Scientist: A glutamate near the start of the target's chain sits in a loop, with an aspartate close by. The target is a MazF family toxin from Lactobacillaceae, with the sequence MKIENTDIVYAYVRFSDKSGGKSRPVLIFQMPGYPLIAYKITSRYDNKPDYLKRVFYEIKHWQEAGLRKKSWVDTAFKIDMNRLQIVSIFGQLHIEDVIGLRDFINQL

The binder is a nanobody, numbered sequentially along its chain, and it starts as EVQLVESGGGQVETGGSLRLSCQASGSTSSIEVMAWFRQRPGKEREFVATINISRGIPTYGSSVKGRFTISRDNAKSTVYLQMNSLKPEDTAVYYCYADYNARYSWGQGTQVTVSS

Predicted structure:
């Protein structure tokens, strides 16, 4: 199956130090003028410092996107596609969240 | 660039049907997603329906699910919104939207009025 822009996938993400990796949900996403990359998706928000929370986009339609619980896109946690081994596709980010995330990133 | 032109709006009685069309022109081969949004009087623009072009999978807003159907012409230049069982609360300006190469376009909108 072909991976597309706005896909939410479960992927093995290699650590940058090559010591191993961790499987996690990630968003495949492309901003205008930038290459396609992945962003970390997390359900852990409340325990973060405020400066980190400022770069977390709250996914409005997480259930329709195939996620099991309320989740955020960590816009500061960017992952090159070559660090990913795709395990499965959960779904796609809802169009309202595509628009919202694009606007969120542009305001940073 | 992609330009979008909506058509098919008008006035219809409660329970009636309308079919909206959105014709795309320009760089249409790059379109990845097409969608319909609407703006009801005094409200913000809200999602109605979307279709992923390569996968053909539609998604609907909760207020229209089961009543509206989004579809696309095989030529991939036009999408439709079949609106059945219309209610007065469906009265709005309906906008076409396209996403392509991380860029996007909105149409000018077409008015739909559902009378009681």

How do they meet?

Colleague: That glutamate is the target's E4, approached by the binder's CDR2 residues N52, S54 and R55. The binder's F37, F47 and Y97 cover a target helix around I95 and I99, while CDR3 reaches the target's Q30 and R102. All structures and binding outcomes here are computed predictions, not assay measurements.

Scientist: Is R55L predicted to improve on the starting design?

Colleague: No, it is a large step backward. The binder's R55 forms salt bridges with the target's E4 and D7 and hydrogen-bonds to the backbone of K2. Leucine can do neither, which probably explains why no reliable binding arrangement emerges.

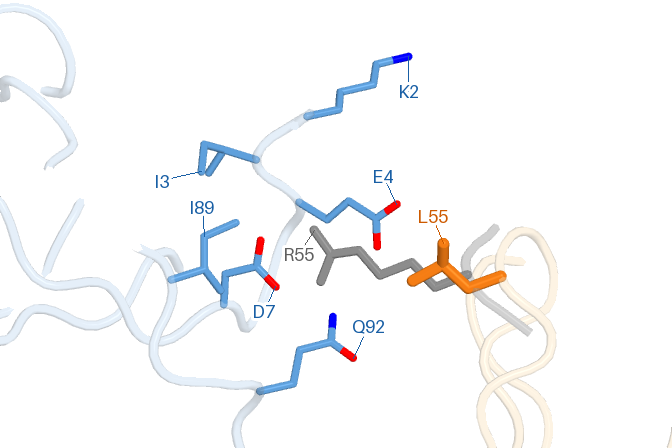
R55L laid onto the earlier design's pose near K2, E4 and D7, with the old side chain gray, the new one orange and target residues blue. Only one of the repeated predictions is pictured each time, with dashes for its possible hydrogen bonds; some don't hold up in repeat predictions, and the text doesn't count them.

Scientist: After N52W+R55H+D99L+Y104V, is the binder expected to bind more or less avidly?

Colleague: Much less avidly, it seems, and its placement is uncertain. The changes remove N52's hydrogen bonds to the target's E4 and Q92, R55's salt bridges, and the side chains with which D99 and Y104 meet the target's R102. No single change can be blamed.

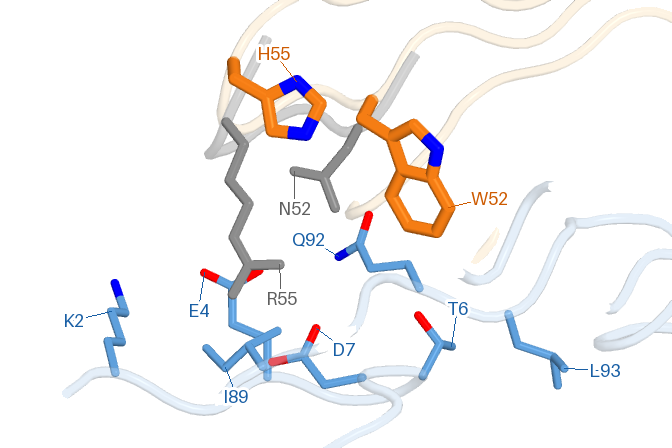
R55H and N52W beside the target's E4, D7 and Q92.

Scientist: What would you anticipate from A102I, in CDR3?

Colleague: A steep predicted decline. The alanine rests against the target's Q30. With isoleucine there is no trustworthy pose, perhaps because a branched side chain needs more room than this spot offers.

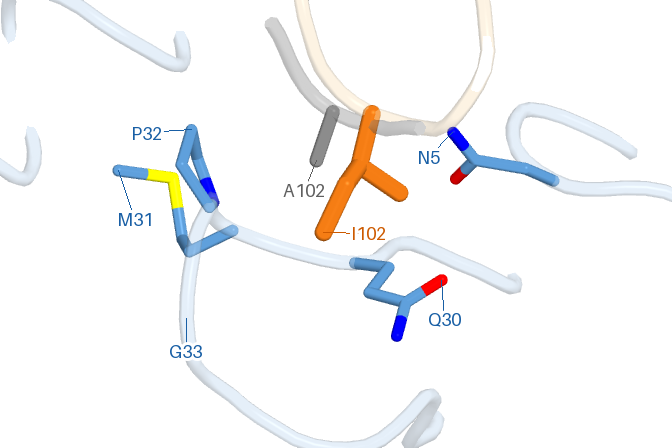
A102I beside the target's Q30, M31 and P32.

Scientist: Does R55K come out ahead of the current lead?

Colleague: No, it is predicted to be worse. Lysine keeps the positive charge but holds no lasting contact with the target. Arginine's broad guanidinium group can donate several hydrogen bonds at once, which may be what lets it span the target's K2, E4 and D7.

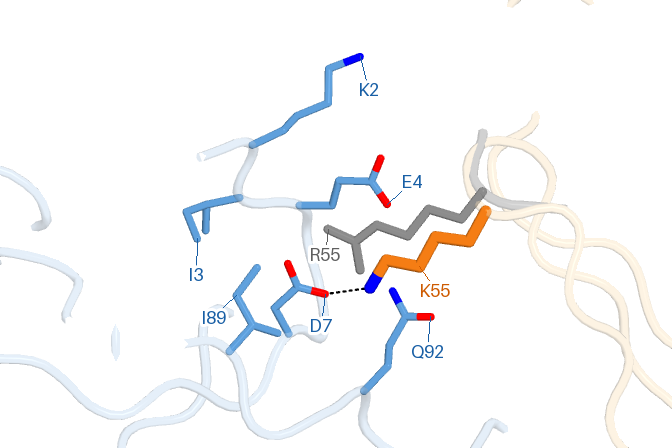
R55K near the target's K2, E4 and D7.

Scientist: Does Y97R strengthen or weaken predicted binding?

Colleague: It weakens it greatly. This CDR3 tyrosine lies against the target's I95 and I99 and hydrogen-bonds to its R102. Arginine would bring a charge to a greasy surface beside another positive charge, a plausible reason the model cannot settle on a pose.

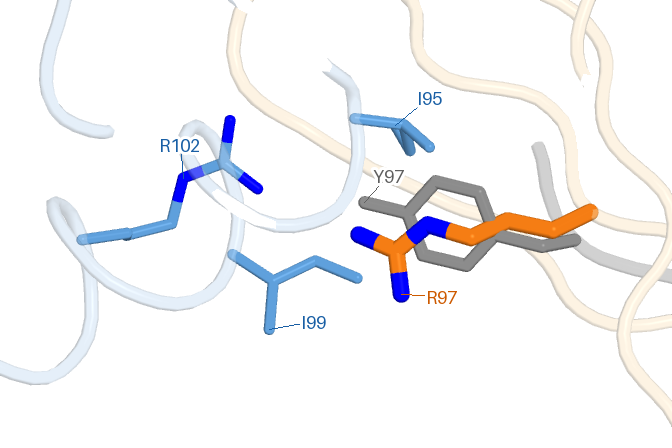
Y97R beside the target's I95, I99 and R102.

Scientist: What outcome do you expect for V33L+S54H+R55V+D99A?

Colleague: A large drop in predicted binding, with no dependable pose. V33, in CDR1, only grazes the target's I95, but S54 hydrogen-bonds to E4, and R55 and D99 both form salt bridges. Losing the arginine could be enough, though the effects cannot be separated.

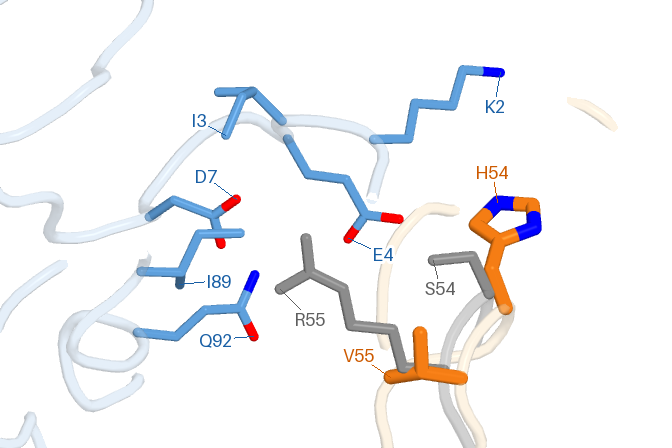
R55V and S54H laid onto the earlier design's pose near the target's E4 and D7.

Scientist: Is Y104Q a predicted improvement?

Colleague: Yes, and it becomes the current lead. The CDR3 tyrosine leans on the target's R102, whereas glutamine just brushes I99. The binder's R103 gains contact with the target's P32, and Y97 loses its hydrogen bond to R102. Removing the ring may let CDR3 settle differently, but the contacts alone do not clearly explain the gain.

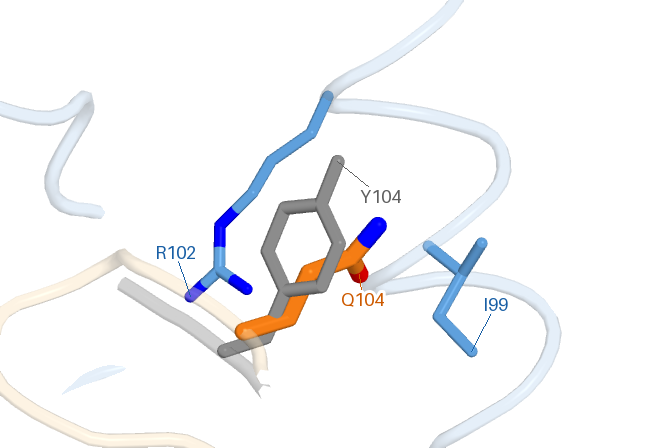
Y104Q near the target's I99 and R102.

Scientist: With A102Q added to that lead, is modelled binding tighter or looser?

Colleague: Far looser. The alanine now nestles against the target's Q30, M31 and P32. Glutamine, like isoleucine, leaves the complex without a reliable arrangement, suggesting that size is the trouble whether the side chain is polar or not.

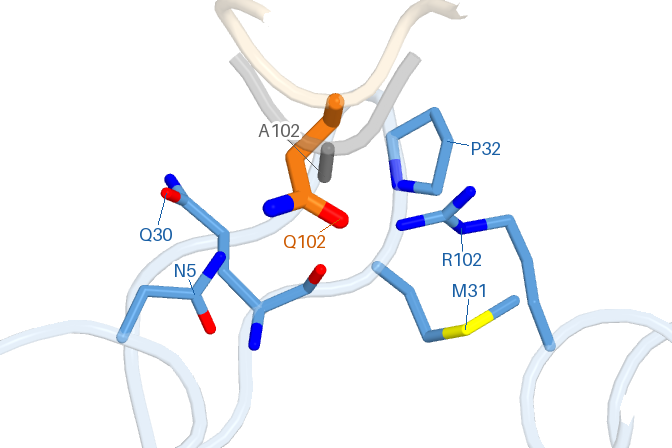
A102Q beside the target's Q30, M31 and P32.

Scientist: What would you anticipate for S54N?

Colleague: Essentially no change in predicted binding, so the lead keeps serine. Both side chains hydrogen-bond to the target's E4, and either small polar donor seems to serve.

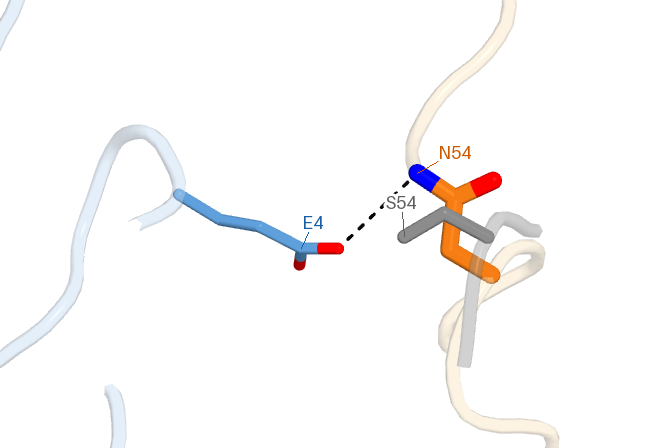
S54N beside the target's E4.

Scientist: Does V33I+Y97F+R103A+Q104L beat the current lead?

Colleague: No, it is predicted to fall far behind. I33 sits more fully against the target's I95, F97 still covers I95 and I99, and the binder's E32 gains a hydrogen bond to the target's N5. But A103 gives up the contact with P32, L104 only skims the target's R102, and the binder's F37 loses I99. Those losses may outweigh the gains, though no change is isolated.

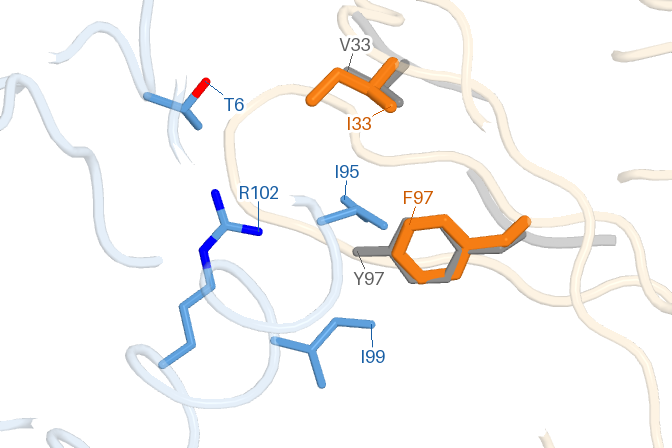
Y97F and V33I near the target's I95, I99 and R102.

Scientist: After E32F+V33R+R55L+D99N, is binding expected to be more or less avid?

Colleague: Much less avid, with no credible pose. The binder's E32 and V33 make only glancing contact with the target's N5 and I95, and both become bulkier, while the salt bridges from R55 and D99 disappear. R55L is very damaging alone, so this says little about the other changes.

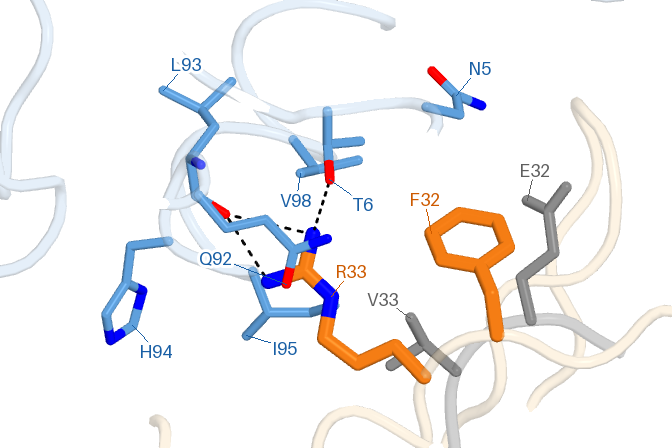
V33R and E32F near the target's N5 and I95.

Scientist: And what is the forecast for E32D+S54D+R55K+Y97R?

Colleague: A severe decline, and the binder cannot be placed with confidence. R55K and Y97R are each unfavorable alone. S54D also swaps a hydrogen-bond donor for a negative charge beside the target's E4, which could repel it. The effect of shortening the binder's E32 is unknown.

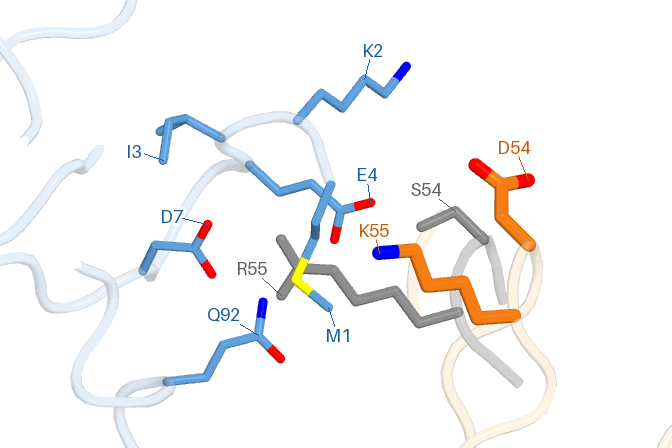
R55K and S54D laid onto the earlier design's pose near the target's E4 and D7.

Scientist: Would R55I be an improvement?

Colleague: No, the prediction is far worse, and no clear pose emerges. Like leucine, isoleucine offers only hydrocarbon where arginine pairs with the target's E4 and D7, so a different nonpolar shape apparently does not help.

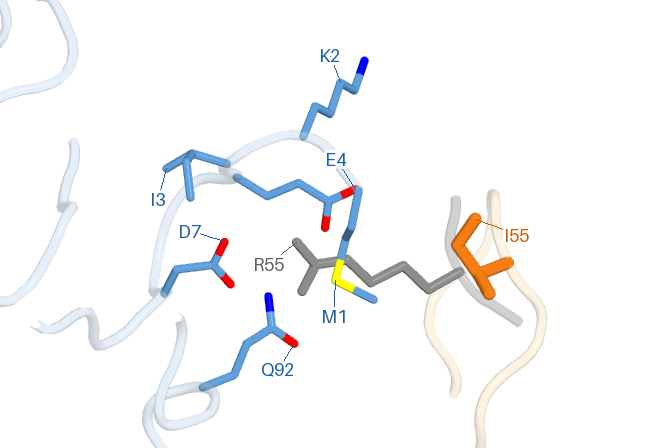
R55I laid onto the earlier design's pose near the target's K2, E4 and D7.

Scientist: Does A102G make predicted binding stronger or weaker?

Colleague: Stronger, and it joins Y104Q in the current lead. Alanine's contacts with the target's Q30, M31 and P32 give way to a backbone hydrogen bond with the target's R102. The binder's Q104 also hydrogen-bonds to that arginine, and its E32 to N5. Glycine's flexibility and lack of a side chain may allow CDR3 a better fit.

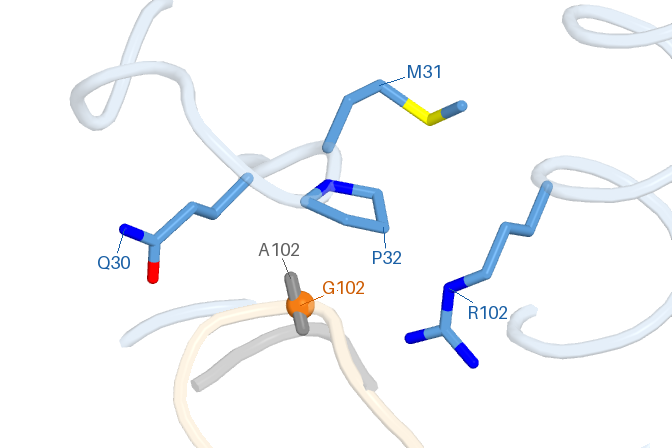
A102G near the target's Q30, P32 and R102.

Scientist: What would you expect from G102S?

Colleague: A large predicted decline. Serine hydrogen-bonds to the target's N5 and Q30 and touches P32, but the backbone bond to the target's R102 goes, as does the bond from the binder's N52 to E4. Even a small side chain may shift the binder, so more local contacts need not mean a better design.

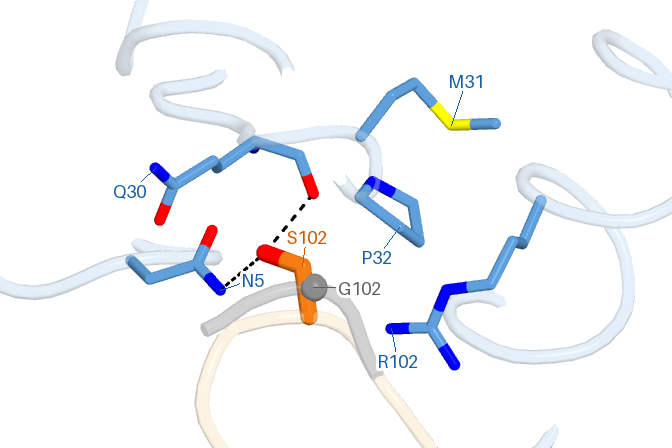
G102S among the target's N5, Q30, P32 and R102.

Scientist: Is R55M predicted to surpass the current lead?

Colleague: No, it is a major setback, with no convincing pose. Methionine is long and flexible, but it cannot replace the salt bridges to the target's E4 and D7. Reach alone appears insufficient.

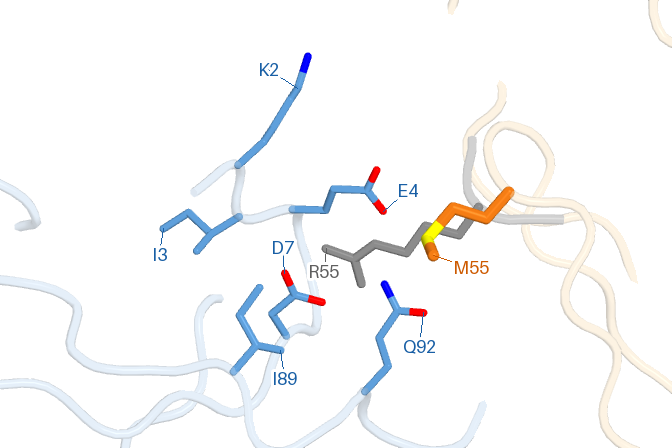
R55M laid onto the earlier design's pose near the target's K2, E4 and D7.

Scientist: After V33I+N52R+D99L+R103Y, is the binder modelled as more or less avid?

Colleague: More avid, so this design takes the lead. R52 replaces asparagine's hydrogen bonds to the target's E4 and Q92 with a salt bridge to E4 and hydrogen bonds to T6 and the backbone of N5. I33 presses against I95, and L99 trades the salt bridge with the target's R102 for nonpolar contact with V98. Y103 keeps the contact with P32, and Q104 now also lies against R102.

Extra positive charge at the acidic patch and more hydrophobic cover on the helix make chemical sense, but the credit belongs to the set. V33I and D99L each appear in a much poorer design too, so their company matters.

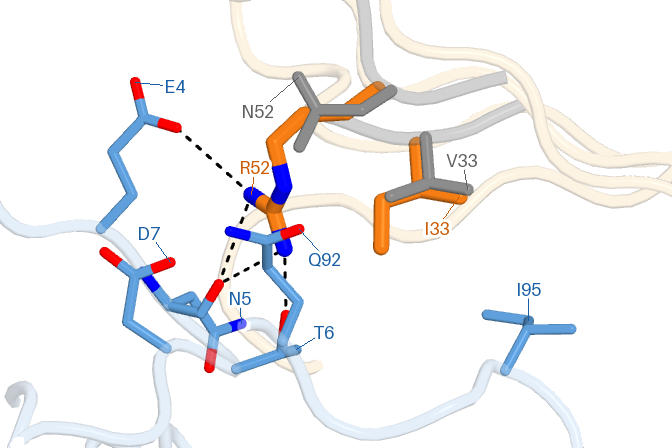
N52R and V33I near the target's E4, N5, T6 and I95.

Scientist: Which design is best overall?

Colleague: That one, carrying V33I+N52R+D99L+A102G+R103Y+Y104Q. It is predicted to bind far better than the start, with a confidently modelled interface. Its sequence is EVQLVESGGGQVETGGSLRLSCQASGSTSSIEIMAWFRQRPGKEREFVATIRISRGIPTYGSSVKGRFTISRDNAKSTVYLQMNSLKPEDTAVYYCYALYNGYQSWGQGTQVTVSS

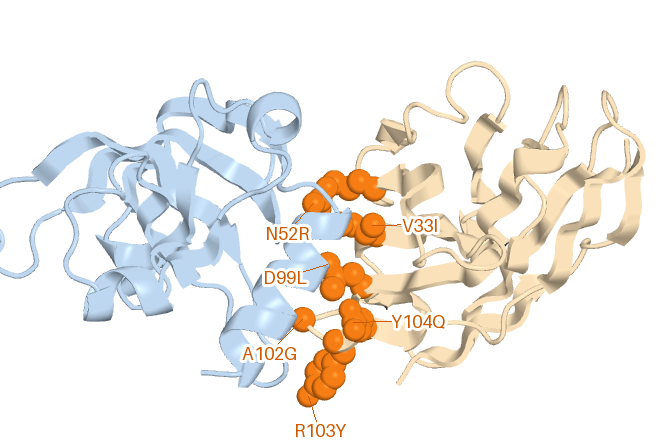
The whole final complex, with the target pale blue, the binder pale orange and side chains that differ from the start as orange spheres.

Scientist: So what does this target want from a binder?

Colleague: The predictions favor arginine at binder position 55, bridging the target's E4 and D7 and the backbone of K2. Beside it they accept serine or asparagine at 54, and the best design adds arginine at 52.

On the target's helix, they favor nonpolar and aromatic cover. The binder's F37, F47, Y97 and W106 lie over the surface around I95 and I99, with I33 on I95 and L99 on V98, although those last two are supported only in combination.

In CDR3, they favor glycine at 102 and glutamine at 104, both hydrogen-bonding to the target's R102, and the best design keeps a large side chain at 103 against the target's P32. They argue against replacing the binder's R55, even with lysine, against arginine at 97, and against anything larger than alanine at 102.